Designing a Minibinder for a Streptomycetaceae STAS Domain

The surface this binder covers, on a STAS domain-containing protein from Streptomycetaceae, is a largely nonpolar patch of helices and loops with charged residues at its edges. The binder, 86 residues long, lays its second and third helices across it. Every structure and outcome here is computed, not measured.

Target: MTSARPAAGLGVSALAGRPGLRLWGEIGLRTSRTWAGALESLPGLGGSARCVYLELSGVTFVDVAGATALALTAQGLDGGRRIIVHRPPPSLCRTLEMFWSDLAGIEVTA

Starting binder: SRRRLRRRIARILAKIGELITAIEEIDDDDDDEDFREVIDALRNQVRDAKDDEDLEYIVRFLDEILRRLGRILARRIRRRRRRRRR

The two are predicted to dock like this:
Amino acid sequence: MTSARPAAGLGVSALAGRPGLRLWGEIGLRTSRTWAGALESLPGLGGSARCVYLELSGVTFVDVAGATALALTAQGLDGGRRIIVHRPPPSLCRTLEMFWSDLAGIEVTA
Amino acid sequence: SRRRLRRRIARILAKIGELITAIEEIDDDDDDEDFREVIDALRNQVRDAKDDEDLEYIVRFLDEILRRLGRILARRIRRRRRRRRR
């Protein structure tokens, strides 16, 4: 299931072989609805899995509101579950480190 | 209204700026310039907002940032008090 042509500059597709999403483009004002939709779907993708995955190597920018939306989604997970964020852009890394360094529901991987 | 949303956002951003200033005045670390970059980026988004939907997006998450800055400030105050008791 692949979304190849995002109207607002953010694409979303399901990952192969693990529960999660791959995104590419930018996360900001013009793509906020696409990002919100992806985040809403994310907790349900894994069924009973402890981890769901976000592949962000194709995402070049995440604004502060986008980073906050991700953090709040992680806080809303049932206990013990995590979002694994692979290769986030520097803007997301910086915001998470600044404001959310104590958040257990997100793990960033290179 | 759009005007009322802009005034609310301006008040929250002013409070965020006050907290960042307070954090910088405490025994700080090297990352304090990143806080100023965040406030500048938020101000730019407000300036560039075209309608109420843009402004509602911006305001939706500002209270959470304000709360997180308050926690950061509290941690720095406690860290400074431990250092200065010597």

Each candidate adds mutations to the baseline, the best design so far. Residues belong to the binder unless marked as the target's.

1. Problem: Would ordering E37L+E53V+F61L give a better binder? Solution: No, a far worse one is predicted. E53 loses its charge, which pairs with target R33, and F61 its ring, which rests on target A65, T68, A69 and L72. E37 has no steady contact to lose. The candidate has no reliable pose, so the cause stays open.

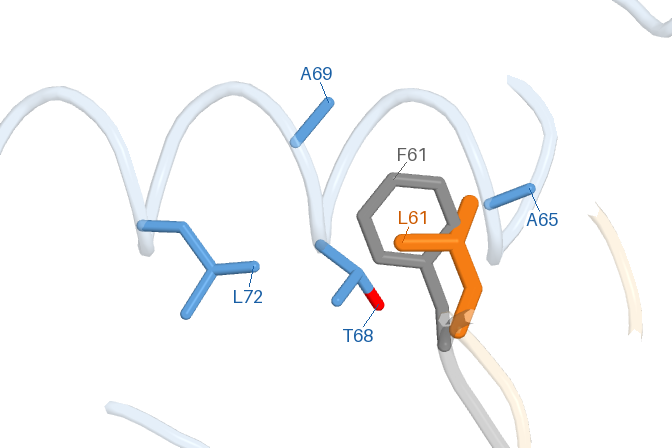
F61L beside target A65, T68, A69 and L72, with the old side chain gray, the new one orange and the target blue. The close-ups each come from a single predicted structure, whose polar contacts are dashed; the description keeps to bonds found in a majority of the models.

2. Problem: Would you expect F35M+L42R to loosen the hold? Solution: Yes, the predicted hold is far looser, with no trustworthy placement. In the baseline, F35 lies against target M98 and F99, and L42 against target V64. Putting a charge beside that valine may be costly.

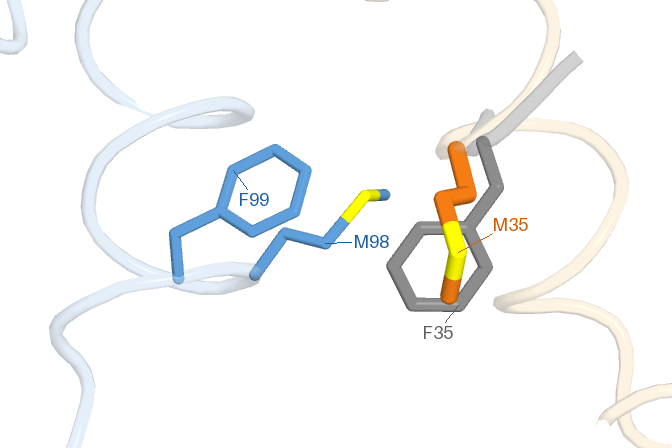
F35M beside target M98 and F99.

3. Problem: Is binding preserved, improved or reduced following V38I+D54N+E64Y? Solution: Predicted binding is sharply reduced, and the pose is uncertain. V38 nestles among target V64, M98 and F99, E64 meets target T68 and L72, and D54 grazes target L29. Larger residues at 38 and 64 might crowd the fit.

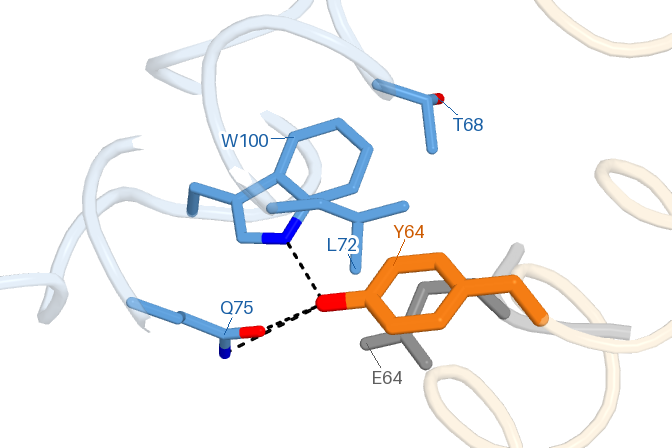
E64Y beside target T68, L72, Q75 and W100.

4. Problem: Would D54N+F61H+E64D make a better binder? Solution: No, it is predicted to be far worse, without a dependable pose. Polar histidine may suit the target's A65 and A69 poorly, and aspartate shortens the reach toward target L72, but neither is tested alone.

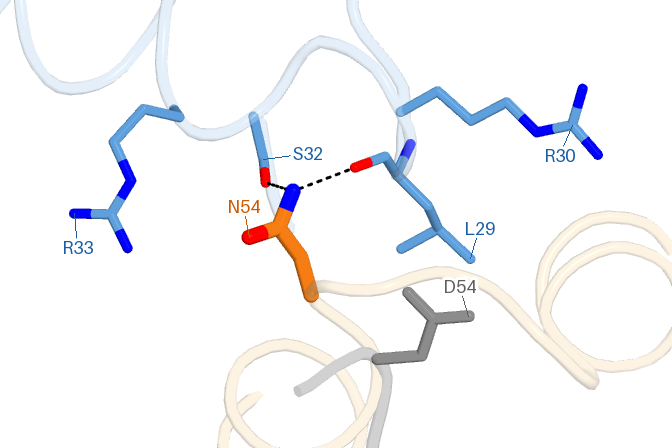
D54N beside target L29, R30, S32 and R33.

5. Problem: Should V38L+D54E+F61M loosen the hold? Solution: Yes, the modelled hold loosens. E54 now leans on target L29, but L38 loses target V64, and M61 loses target A69 and L72. Valine may fit position 38 better. The starting design remains the baseline.

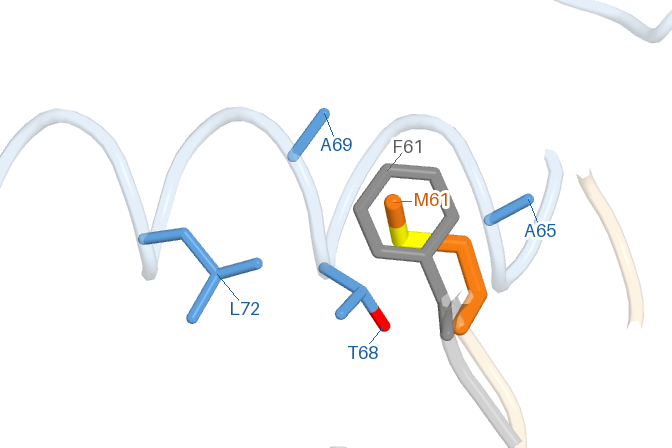
F61M beside target A65, T68, A69 and L72.

6. Problem: What happens to binding following D54E+R68Q? Solution: It is predicted to improve, and this becomes the baseline. The longer E54 reaches target L29 and forms a salt bridge with target R30. Q68 stays against target F99 and W100, giving up arginine's hydrogen bond to the target F99 backbone and salt bridge to target D102. Those links appear dispensable.

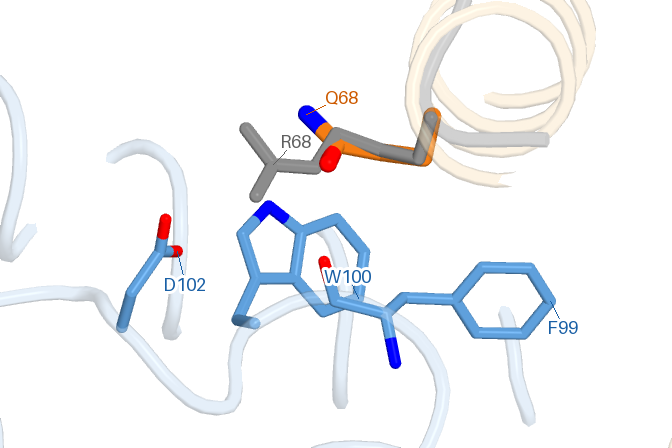
R68Q beside target F99, W100 and D102.

7. Problem: Would ordering Q45S+D52E+F61V give a better binder? Solution: Yes, a better one is predicted, and all three mutations carry forward. S45 gives up a hydrogen bond to target D63, and position 52 makes no steady contact. V61 retains only target A65 and T68, while E64 gains hydrogen bonds to target Q75 and W100. Compact valine may let helix 3 settle differently.

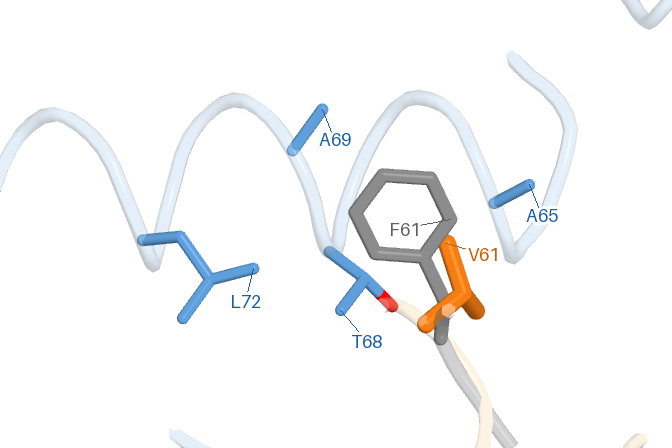
F61V beside target A65, T68, A69 and L72.

8. Problem: Would you expect E37D+K50L+V61F to loosen the hold? Solution: Yes, it loosens in the prediction. D37 drops a salt bridge that E37 now makes with target R94, and L50 removes a positive charge near target R30. F61 regains target A69 and L72, but E64's new hydrogen bonds vanish, suggesting that the ring interferes with them.

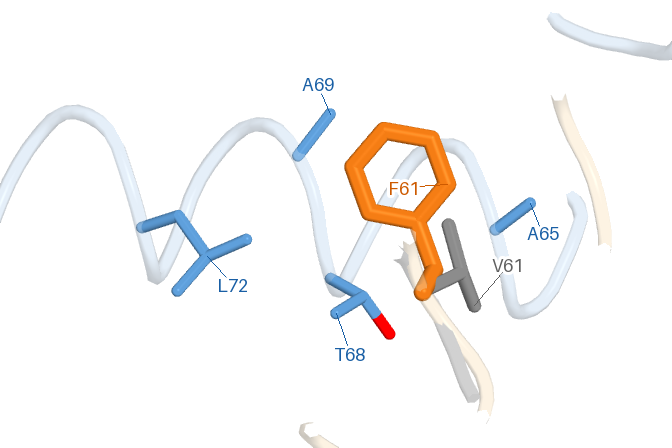
V61F beside target A65, T68, A69 and L72.

9. Problem: Is binding preserved, improved or reduced following L42Q+I65V+R71K? Solution: Computed binding is greatly reduced. Polar Q42 only skims target V64, the shorter V65 loses target W100, and K71 lacks arginine's salt bridge to target D102. E64's hydrogen bonds also disappear, so the losses span both helices.

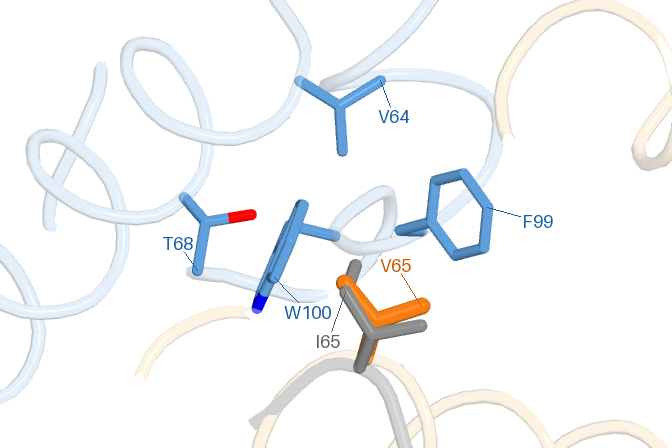
I65V beside target V64, T68, F99 and W100.

10. Problem: Would A41D+K50E+E53W make a better binder? Solution: Yes, by prediction, and it becomes the baseline. D41 hydrogen-bonds to the target V64 backbone, despite sitting near the like-charged target D63. E50 removes the positive charge beside target R30. W53 trades a salt bridge with target R33 for broad packing on target S32, R33 and A36. Any of these could contribute.

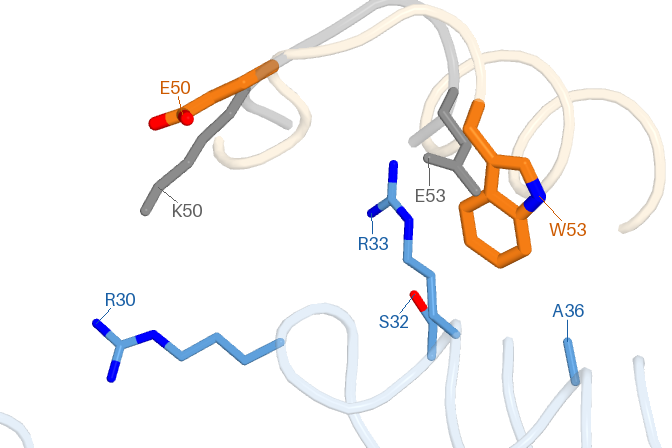
E53W and K50E beside target R30, S32, R33 and A36.

11. Problem: Should D41E+Q68E loosen the hold? Solution: No, the expected hold is about the same, so the baseline stands. E41 keeps the backbone hydrogen bond, and E68 still lies on target F99 and W100. R71 loses its salt bridge to target D102 at little apparent cost.

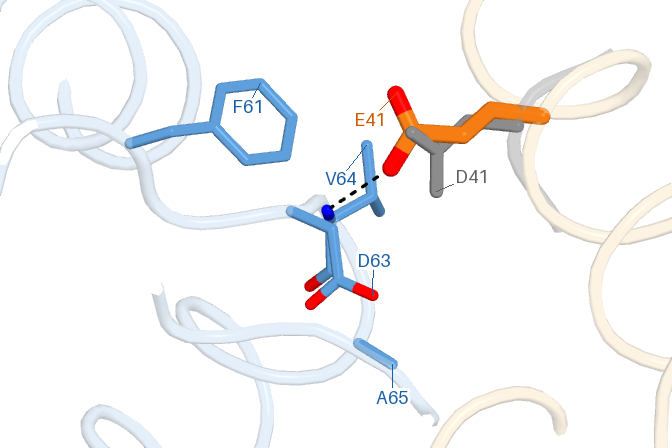
D41E beside target F61, D63, V64 and A65.

12. Problem: How does binding fare following A49F+E64Y? Solution: It is predicted to be reduced. F49 makes firmer contact with target L29, and Y64 adds packing on target A71 and Q75 while keeping both hydrogen bonds. However, D41 lets go of target V64. The extra bulk may shift the binder, though the contacts give no clear explanation.

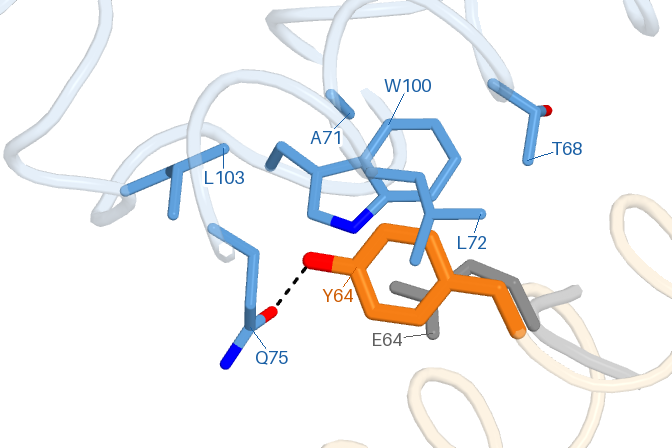
E64Y beside target T68, A71, L72, Q75 and W100.

13. Problem: Would ordering D32P+D34F+Y57E give a better binder? Solution: No, an equivalent one is predicted, and the baseline stays. Position 32 makes no steady contact. F34 spreads over target R94, T95, M98 and F99, while E57 surrenders most of tyrosine's packing on target S32, A65 and A69. Gain and loss may cancel.

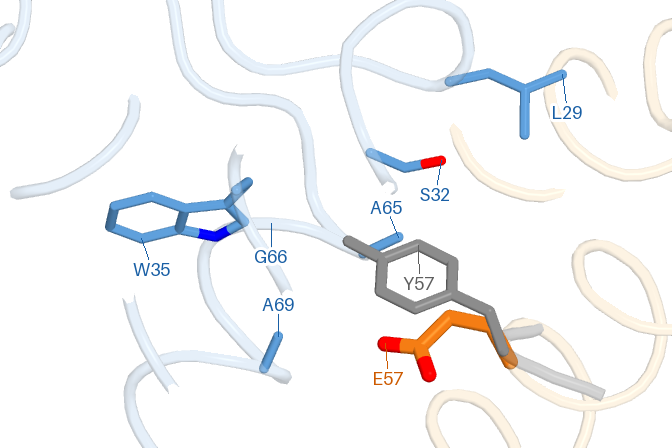
Y57E beside target S32, A65 and A69.

14. Problem: Would you expect F35A+A49Y+I65L to loosen the hold? Solution: Yes, the modelled hold is looser. A35 gives up target F99 and most contact with target M98, and L65 loses target W100. Y49 gains target L29 and a hydrogen bond to target D63, but D41 again leaves target V64. Thinner nonpolar packing is a plausible cause.

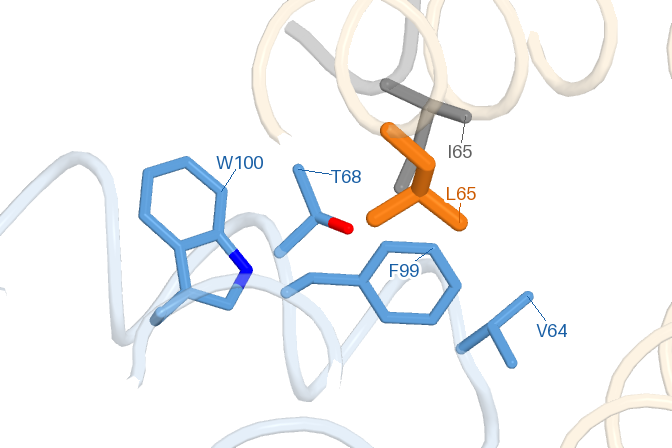
I65L beside target V64, T68, F99 and W100.

15. Problem: Is binding preserved, improved or reduced following L42M+L69V? Solution: Predicted binding is preserved, and the baseline is kept. M42 holds target V64 and adds target A65, while V69 still meets target F99. Both remain nonpolar, which may explain the tolerance, even though I65 slips off target F99 and W100.

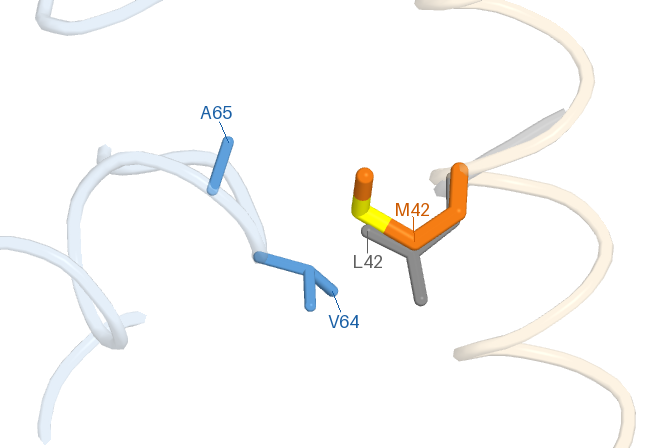
L42M beside target V64 and A65.

16. Problem: Would E33D+D41G+R60K make a better binder? Solution: No, it is computed to be equivalent, so nothing carries forward. Position 33 has no steady contact, and position 60 only brushes target L72. G41 loses both the hydrogen bond to target V64 and the repulsion from target D63, which may offset each other.

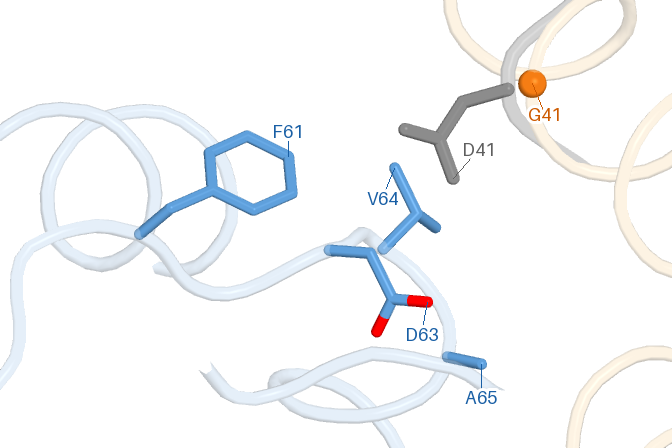
D41G beside target F61, D63, V64 and A65.

17. Problem: Should L42V+D48A loosen the hold? Solution: No, the predicted hold is essentially unchanged, and the baseline stays. Valine still covers target V64, apparently well enough, and position 48 grazes target L29 either way. I65 loses target W100 without evident cost.

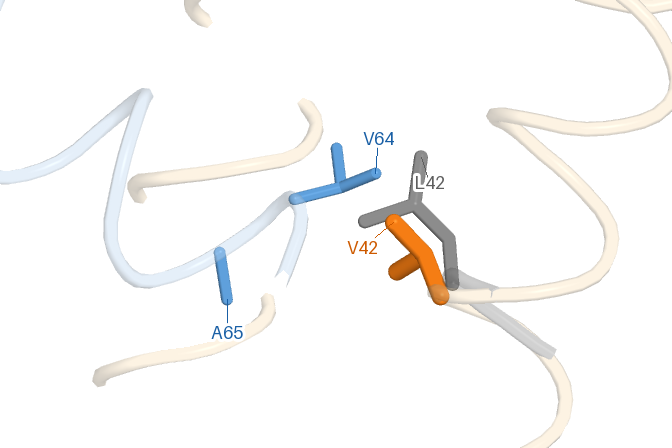
L42V beside target V64 and A65.

The best design is candidate 10, carrying A41D+Q45S+K50E+D52E+E53W+D54E+F61V+R68Q. It is predicted to bind far better than the start, with a confidently modelled interface.

Final binder: SRRRLRRRIARILAKIGELITAIEEIDDDDDDEDFREVIDDLRNSVRDAEDEWELEYIVRVLDEILRQLGRILARRIRRRRRRRRR

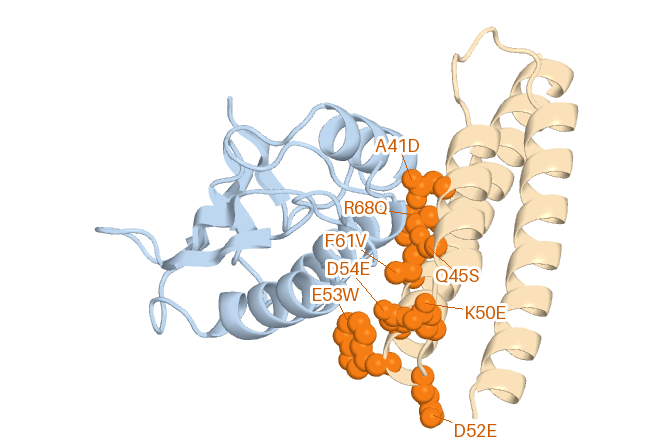
The final complex, with the target pale blue, the binder pale orange and the side chains that differ from the start as orange spheres.

What does this target want? Mutations always came in groups, so each preference is an inference. The predictions favor nonpolar cover for target V64, M98, F99 and W100, supplied by F35, V38, L42, I65, L69 and I72. Position 42 accepts leucine, methionine or valine, and 69 accepts valine, whereas every candidate that changes 35, 38 or 65 fares worse.

Along helix 3, they favor a compact valine at 61 against target A65 and T68, and glutamate at 64 bonding to target Q75 and W100. Glutamine or glutamate serves at 68, and position 41 is permissive. Near target L29 and R33, the favored design combines tryptophan at 53 with acidic D51 and E54, and has no lysine at 50.

The predictions argue against polar or charged residues at 42, aromatic bulk at 49, 61 or 64, and assuming that more contacts mean a tighter hold.